# Recognizing a helical surface of Cse2/CasB

A binder for this site must cover exposed leucine, valine and aromatic side chains while accommodating the charged residues scattered among them. Burying nonpolar surface pays only if the shapes match and no charge is stranded without water or a partner. The target is the type I-E CRISPR-associated protein Cse2/CasB from Succinatimonas, and the binder is a helical minibinder of 75 residues.

Target sequence: MSKEQEERFLKLVFDNVENRSFCAHLRHAENPNTALYAMEIFASCGIGVEYEKYWLPYATVGASIVRQKLTKDGDLSLGEALRLSFDKDSGNAAAIARLKRIVGCDDSVELCKVLRSVLKLIESRNLGQFINYAGLLKQINTFDINKDFVKLQIVSSFYKKDKEDKNDVKQ

Starting binder: SDDDEDFKERFKEFGSPENPEAIIMGLEIVANMIKKGEAEKYKDSIIEFLNMMLKIAPDDPEIVSMAEKLLKMLQ

Predicted starting complex, target first:
């Protein structure tokens, strides 16, 4: 249903990170009081603008991309990026606190609000350019119907070790 | 540049778990999925997670006991 929308949106964002008006509008979408400015962006990709839960995932991901002027996607899952944002010995408690807030979310709108601060943290540690935003967007868009599984994926990826010789990756 | 190489090295050194609290959160999520009847749909992914926890924390008797109980319930 929305895989084509997700791909269209991410391509649009990556292609326009140098367009100052586009980026400003997308950053404003994270704030409900100024979200109207981005509605044309969302509508141009076929993203519903009728309810916050339809466009807020795109605003959240898009704002993160444009704050960093990223032109391409990365490979790092959210849990991996969060783990790497902190020192192994001293930072685990802070990382765990963020995981607890994610696990405590009841719906995708709440998740996006938590992710705004989590993504800014990862960005501040210069790891945001490595995030797989397509994967993150998919997780957010499926959260309301599969939330425990999405939470498990994030927790699991926090502990992900180097790839062993496991050949198949099923989604 | 040095910055590019540093980031690549950081990717290769994913954390190993010194703090069991996140493992316990994951085990609780699995328990809740079983309670709700959702575990069969995601059985392979849950088993992969549980086996990963046993590999990561083999010396933690609480984690091992919880993970093995959950694996048995998925039997």
């Amino acid at each position: 249903m929305s895989k084509e929308q997700e791909e269209r949106f991410l391509k649009l964002v990556f292609d326009n990170v140098e367009n100052r008006s586009f980026c400003a509008h997308l950053r404003h979408a994270e704030n409900p009081n100024t979200a109207l400015y981005a509605m044309e962006i969302f509508a141009s990709c076929g993203i519903g603008v009728e309810y916050e839960k339809y466009w807020l995932p795109y605003a959240t991901v898009g704002a993160s991309i444009v704050r960093q002027k990223l032109t391409k996607d990365g490979d790092l899952s959210l849990g991996e990026a969060l783990r790497l944002s902190f020192d192994k010995d001293s930072g685990n408690a802070a990382a765990i606190a963020r995981l607890k807030r994610i696990v405590g979310c009841d719906d995708s709108v709440e998740l996006c609000k938590v992710l705004r601060s989590v993504l800014k943290l990862i960005e501040s540690r210069n790891l945001g350019q490595f995030i797989n935003y397509a994967g993150l967007l998919k997780q957010i868009n499926t959260f309301d119907i599969n939330k425990d599984f999405v939470k498990l994926q994030i927790v699991s990826s926090f502990y992900k070790k180097d790839k062993e010789d496991k050949n198949d990756v099923k989604q | 540049s040095d910055d590019d190489e540093d980031f690549k090295e950081r990717f290769k050194e994913f954390g190993s778990p010194e703090n069991p609290e996140a493992i316990i959160m994951g085990l609780e999520i699995v328990a809740n999925m079983i309670k709700k009847g959702e575990a069969e749909k995601y059985k392979d992914s849950i088993i992969e997670f549980l086996n990963m926890m046993l590999k990561i924390a083999p010396d933690d008797p609480e984690i091992v006991s919880m993970a093995e109980k959950l694996l048995k319930m998925l039997q």

All structures and binding outcomes here are computed, not measured. Each candidate is compared with the reference, the best design up to that point.

## 1. F14V/Y42H

When it comes to F14V/Y42H, predicted binding gets better. In the binder's loop, F14 rests on target L84, whereas the smaller valine meets target R83, F86 and D87. On helix 3, histidine preserves the tyrosine's hydrogen bond to target N146 and its contact with F149. Binder F7 and F11 lose contacts with target F130 and L76, respectively. The loop may fit better, but neither edit is isolated. Both are carried into the new reference.

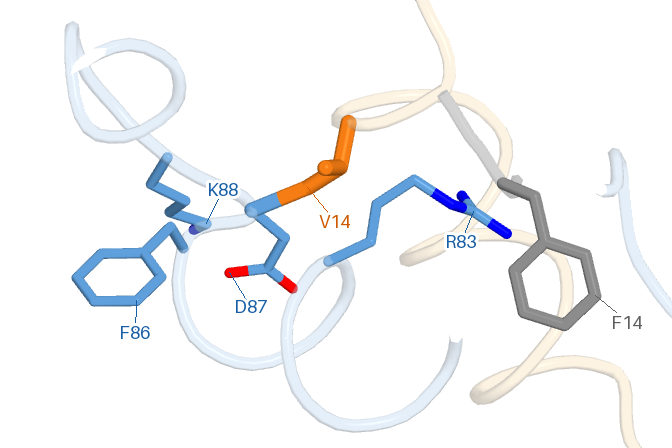
F14V near target R83, F86, D87 and K88, with the old binder overlaid on the new pose, the old side chain gray, the new one orange and target residues blue. The close-ups each come from a single predicted structure, whose polar contacts are dashed; a bond that most other predictions lack is treated as absent in the text.

## 2. E13Y/V14E/E21Y

Taken as a whole, E13Y/V14E/E21Y may well bind about as tightly as the reference. The pose shifts, and neither new loop residue holds a steady contact. On helix 2, tyrosine gives up E21's salt bridge with target K100 and its packing against I96, which suggests that these interactions are dispensable.

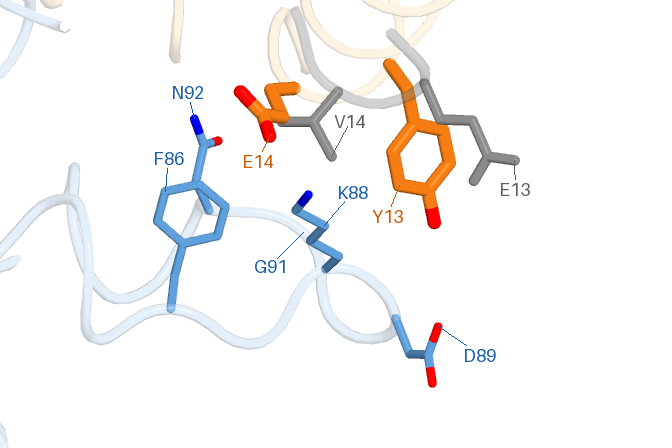
V14E and E13Y, overlaid on the new pose, near target F86, K88, D89, G91 and N92.

## 3. R10W/F11D

Judged against the reference, R10W/F11D confers no real change in predicted binding. Both helix 1 positions find new partners as the pose moves. Position 10 goes from target L127 to A97, while position 11 leaves target L84 and K161 for A94 and a salt bridge with R98. The exchange appears roughly even.

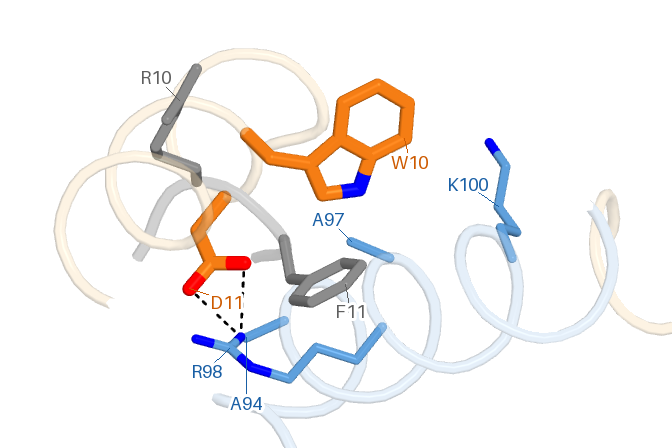
F11D and R10W, overlaid on the new pose, near target A94, A97, R98 and K100.

## 4. K8A/N19Q

If K8A/N19Q is tested, it should come out level with the reference. Position 8 on helix 1 only grazes the target with either residue. In the loop, N19's backbone hydrogen bond with target Y159 gives way to a hydrogen bond from glutamine to target N92, one polar link replacing another.

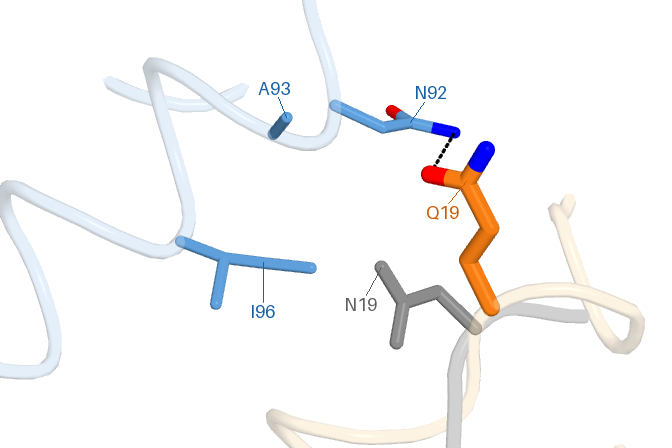
N19Q beside target N92, A93 and I96.

## 5. G15A/V30R/E38P

For G15A/V30R/E38P, the consequence is that predicted binding worsens greatly. No reliable pose emerges, so new contacts cannot be read. In the reference, V30 on helix 2 lies against target L152, an unpromising place for a long, charged arginine. Proline removes a like charge near target D148 but could distort helix 3, and alanine restricts the loop. The blame cannot be apportioned.

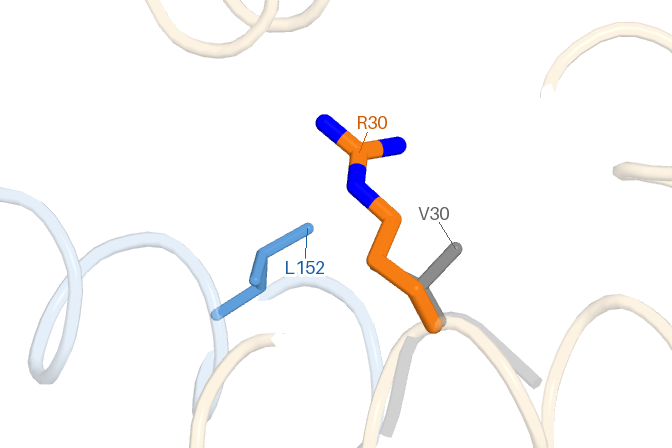
V30R and target L152.

## 6. E13H/M25F

Applied to this binder, E13H/M25F is predicted to be strongly detrimental. M25 on helix 2 fits against target L99, K100 and V103. Phenylalanine also reaches I96, V155 and Y159, but in a different pose, which takes position 13 from the vicinity of target K88 to S156 and K160. A rigid ring may be unable to settle where flexible methionine does, however much surface it touches.

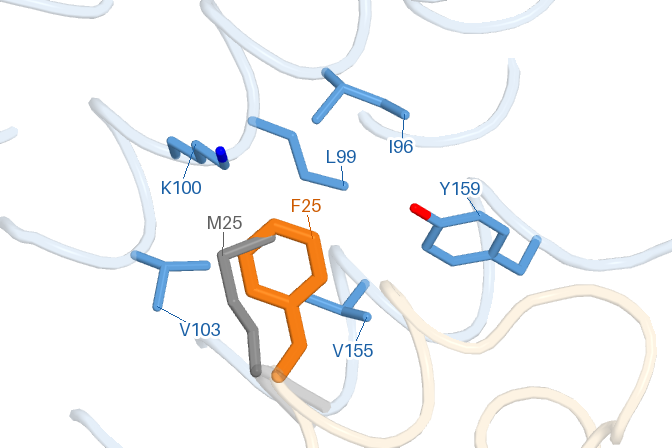
M25F among target I96, L99, K100, V103, V155 and Y159.

## 7. E13G/V14K/I46V

With E13G/V14K/I46V, modelled binding gets better. The pose shifts, and lysine holds none of valine's contacts with target R83, F86 and D87. Position 13 still only brushes target K88, as position 46 on helix 3 does L152. These contacts do not explain the gain. All three edits pass into the new reference.

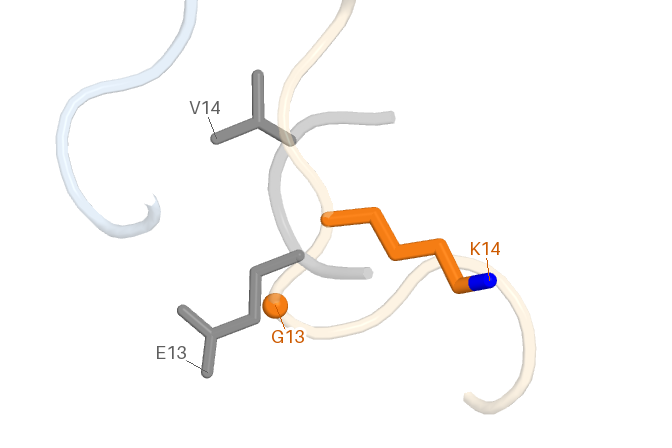
V14K and E13G, overlaid on the new pose, with no target residue close enough to draw.

## 8. M25K/E38G

The M25K/E38G variant may well bind far less tightly than the reference. Methionine's packing against target K100 and V103 disappears and the pose moves, plausibly because lysine brings a positive charge to a nonpolar patch beside another lysine. Glycine relieves the like-charge approach to target D148 but may loosen helix 3.

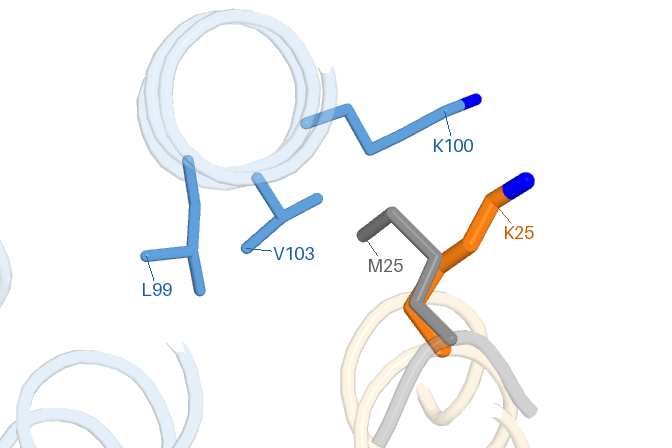
M25K near target L99, K100 and V103.

## 9. G15A/E21G/I23P

Judged against the reference, G15A/E21G/I23P leaves predicted binding essentially unchanged. In a shifted pose, A15 makes no steady contact and G21 forfeits the salt bridge with target K100. Proline, near the start of helix 2, still lies on target Y159, though I23's backbone hydrogen bond is gone. G15A now looks an unlikely cause of the loss in candidate 5.

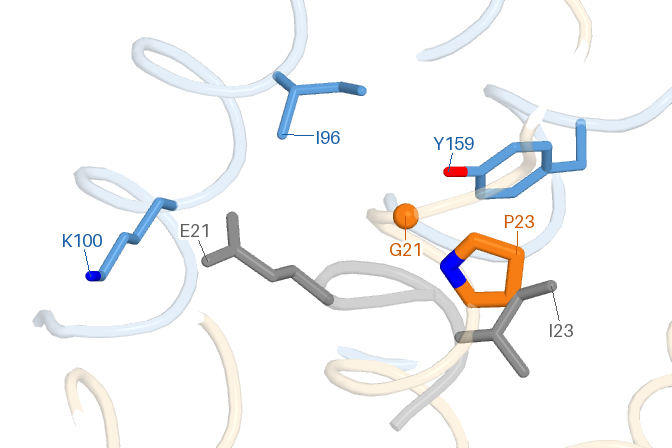
I23P and E21G near target I96, K100 and Y159.

## 10. P17M/H42Y

P17M/H42Y should come out even with the reference in predicted binding. The loop proline only skims target N92, and methionine finds no lasting partner. Tyrosine, like histidine, hydrogen-bonds to target N146 and lies against F149, while binder F11 gains contact with target L84. Either polar ring seems to serve at position 42.

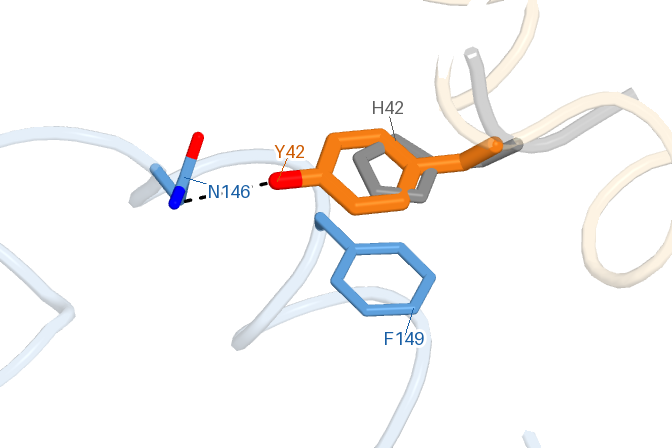
H42Y beside target N146 and F149.

## 11. S16Y/G26M

The consequence of S16Y/G26M is much worse predicted binding. Both original residues are small and make only glancing contact. Loop tyrosine now reaches target Y159 and K161, and methionine on helix 2 presses on target L152, V155 and S156. The pose shifts, and although binder F11 gains target L84 and K14 pairs with target D87, binder F49 loses target V155. Added bulk may wedge the helices apart.

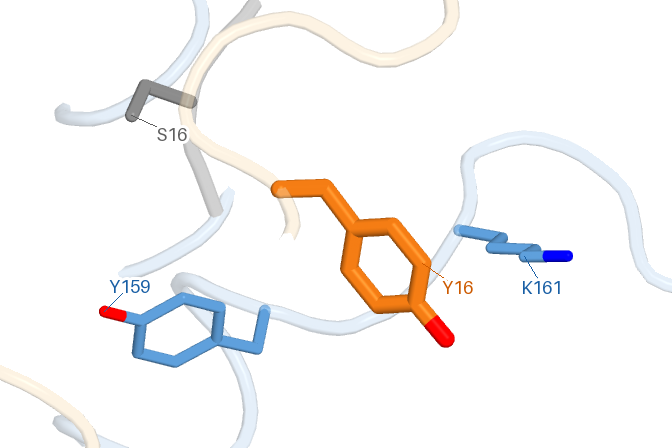
S16Y, overlaid on the new pose, beside target Y159 and K161.

## 12. G13Y/A22L

Applied to the reference, G13Y/A22L is predicted to be beneficial. Where A22 on helix 2 touches target Y159, leucine spans I96, L99, F158 and Y159, apparently filling a hydrophobic hollow. In the adjusted pose, Y13 and binder R10 both rest on target F86, while binder M52 leaves target S156. Either edit may contribute, and both enter the new reference.

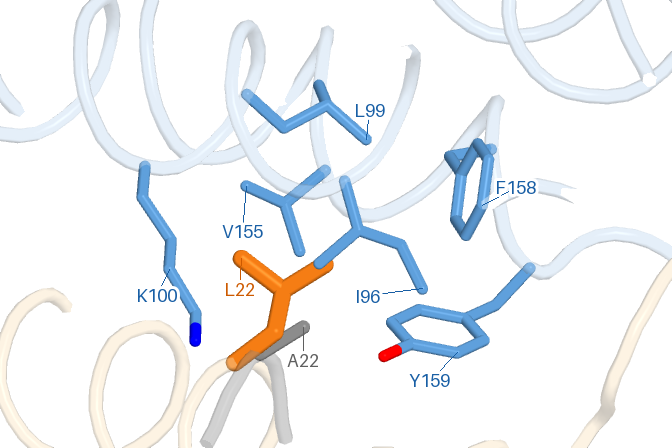
A22L among target I96, L99, K100, V155, F158 and Y159.

## 13. K14V/S45D

When it comes to K14V/S45D, predicted binding stays where it was. Valine replaces lysine's fleeting contacts with packing on target L84, and aspartate on helix 3 meets target F149 as serine does. Binder P17 and M52 gain contacts with target Y159 and S156, respectively, without evident benefit.

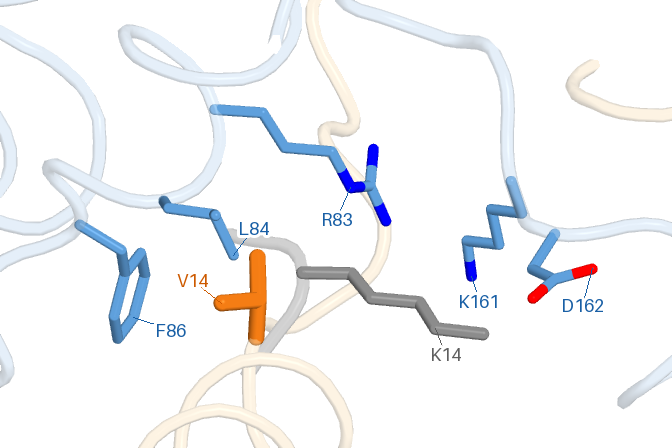
K14V near target R83, L84, F86, K161 and D162.

## 14. I23P/N32S

As a pair, I23P/N32S may well bind as tightly as the reference. Proline again keeps contact with target Y159, and serine on helix 2 hydrogen-bonds to target D148, which asparagine hardly reaches. Binder L22 trades target F158 for V155, and I29 loses target L152, perhaps offsetting the new bond.

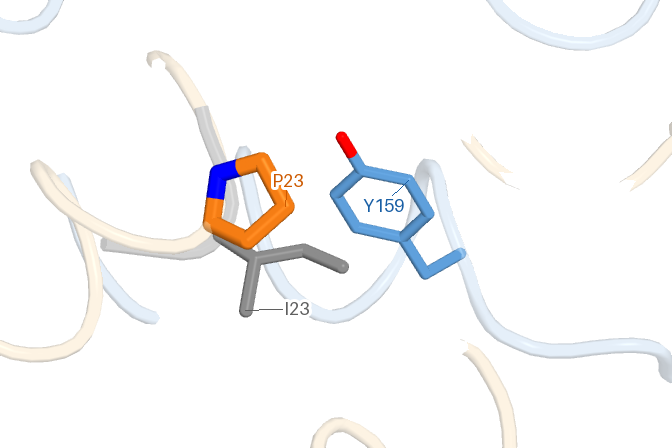
I23P beside target Y159.

## 15. F11N/E21G/M52L

Set against the reference, F11N/E21G/M52L confers no appreciable change in modelled binding. Asparagine abandons F11's contact with target L84, and glycine again removes the salt bridge to target K100. On helix 3, leucine keeps methionine's hold on target Y159 and K160 and adds S156, while binder L22 gains target V155. The lost contacts seem minor or compensated.

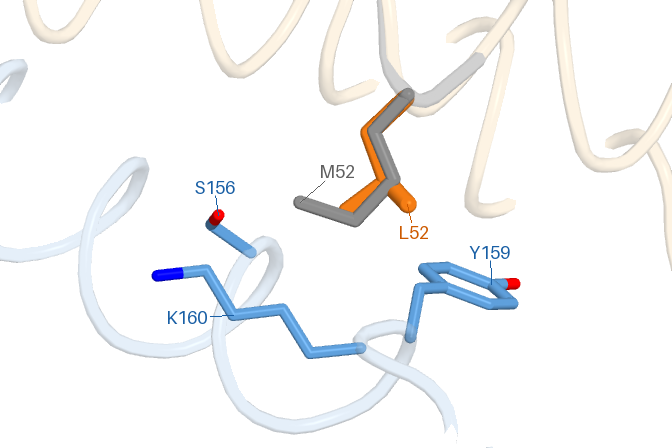
M52L beside target S156, Y159 and K160.

## 16. Y13M/V46W

If Y13M/V46W is tested, it should fall far behind the reference. Tryptophan pushes against target F149 and L152, where valine only grazes L152, and the pose shifts. Target F86 loses both position 13 and binder R10. Binder L22 and I29 lose target F158 and V103, respectively, though M52 regains S156. Crowding at position 46 is a plausible cause, but the loop edit may share in it.

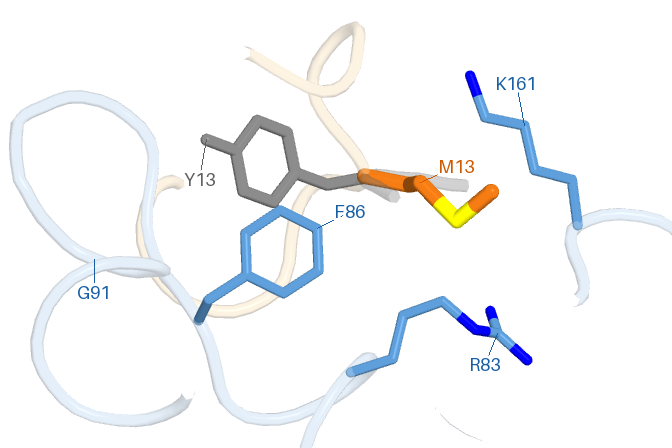
Y13M near target R83, F86, G91 and K161.

## What the target asks of a binder

The best design overall is candidate 12, which differs from the start by E13Y/F14K/A22L/Y42H/I46V. It is predicted to bind far better than the start, with a confidently modelled interface.

Final binder: SDDDEDFKERFKYKGSPENPELIIMGLEIVANMIKKGEAEKHKDSVIEFLNMMLKIAPDDPEIVSMAEKLLKMLQ

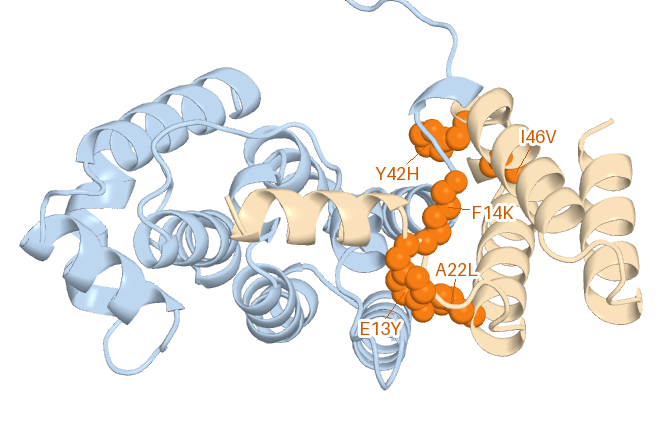
The final complex, with the target pale blue, the binder pale orange and side chains that differ from the start as orange spheres.

The predictions favor a nonpolar face built from helices 2 and 3. Binder L22 fills the space among target I96, L99, F158 and Y159, and flexible M25 covers target V103 and K100. Binder I29, V30 and F49 gather around target L152, M33 meets F149, and I23, M52, M53 and I56 surround Y159.

At the rim, a polar ring at binder position 42 suits target N146 and F149. Binder Y13 and R10 cover target F86, and binder K36 and E48 pair with target D148 and K160. Binder positions 11, 14 and 21 accept very different side chains, and the salt bridge to target K100 appears optional.

The predictions disfavor charge at binder positions 25 and 30, a ring at 25, and large residues at 26 and 46. Bulk at 16 and proline or glycine at 38 are also suspect. Each warning comes from combined edits and remains an inference. Together they suggest that extra bulk helps where a hollow awaits it and is costly where the helices already sit close.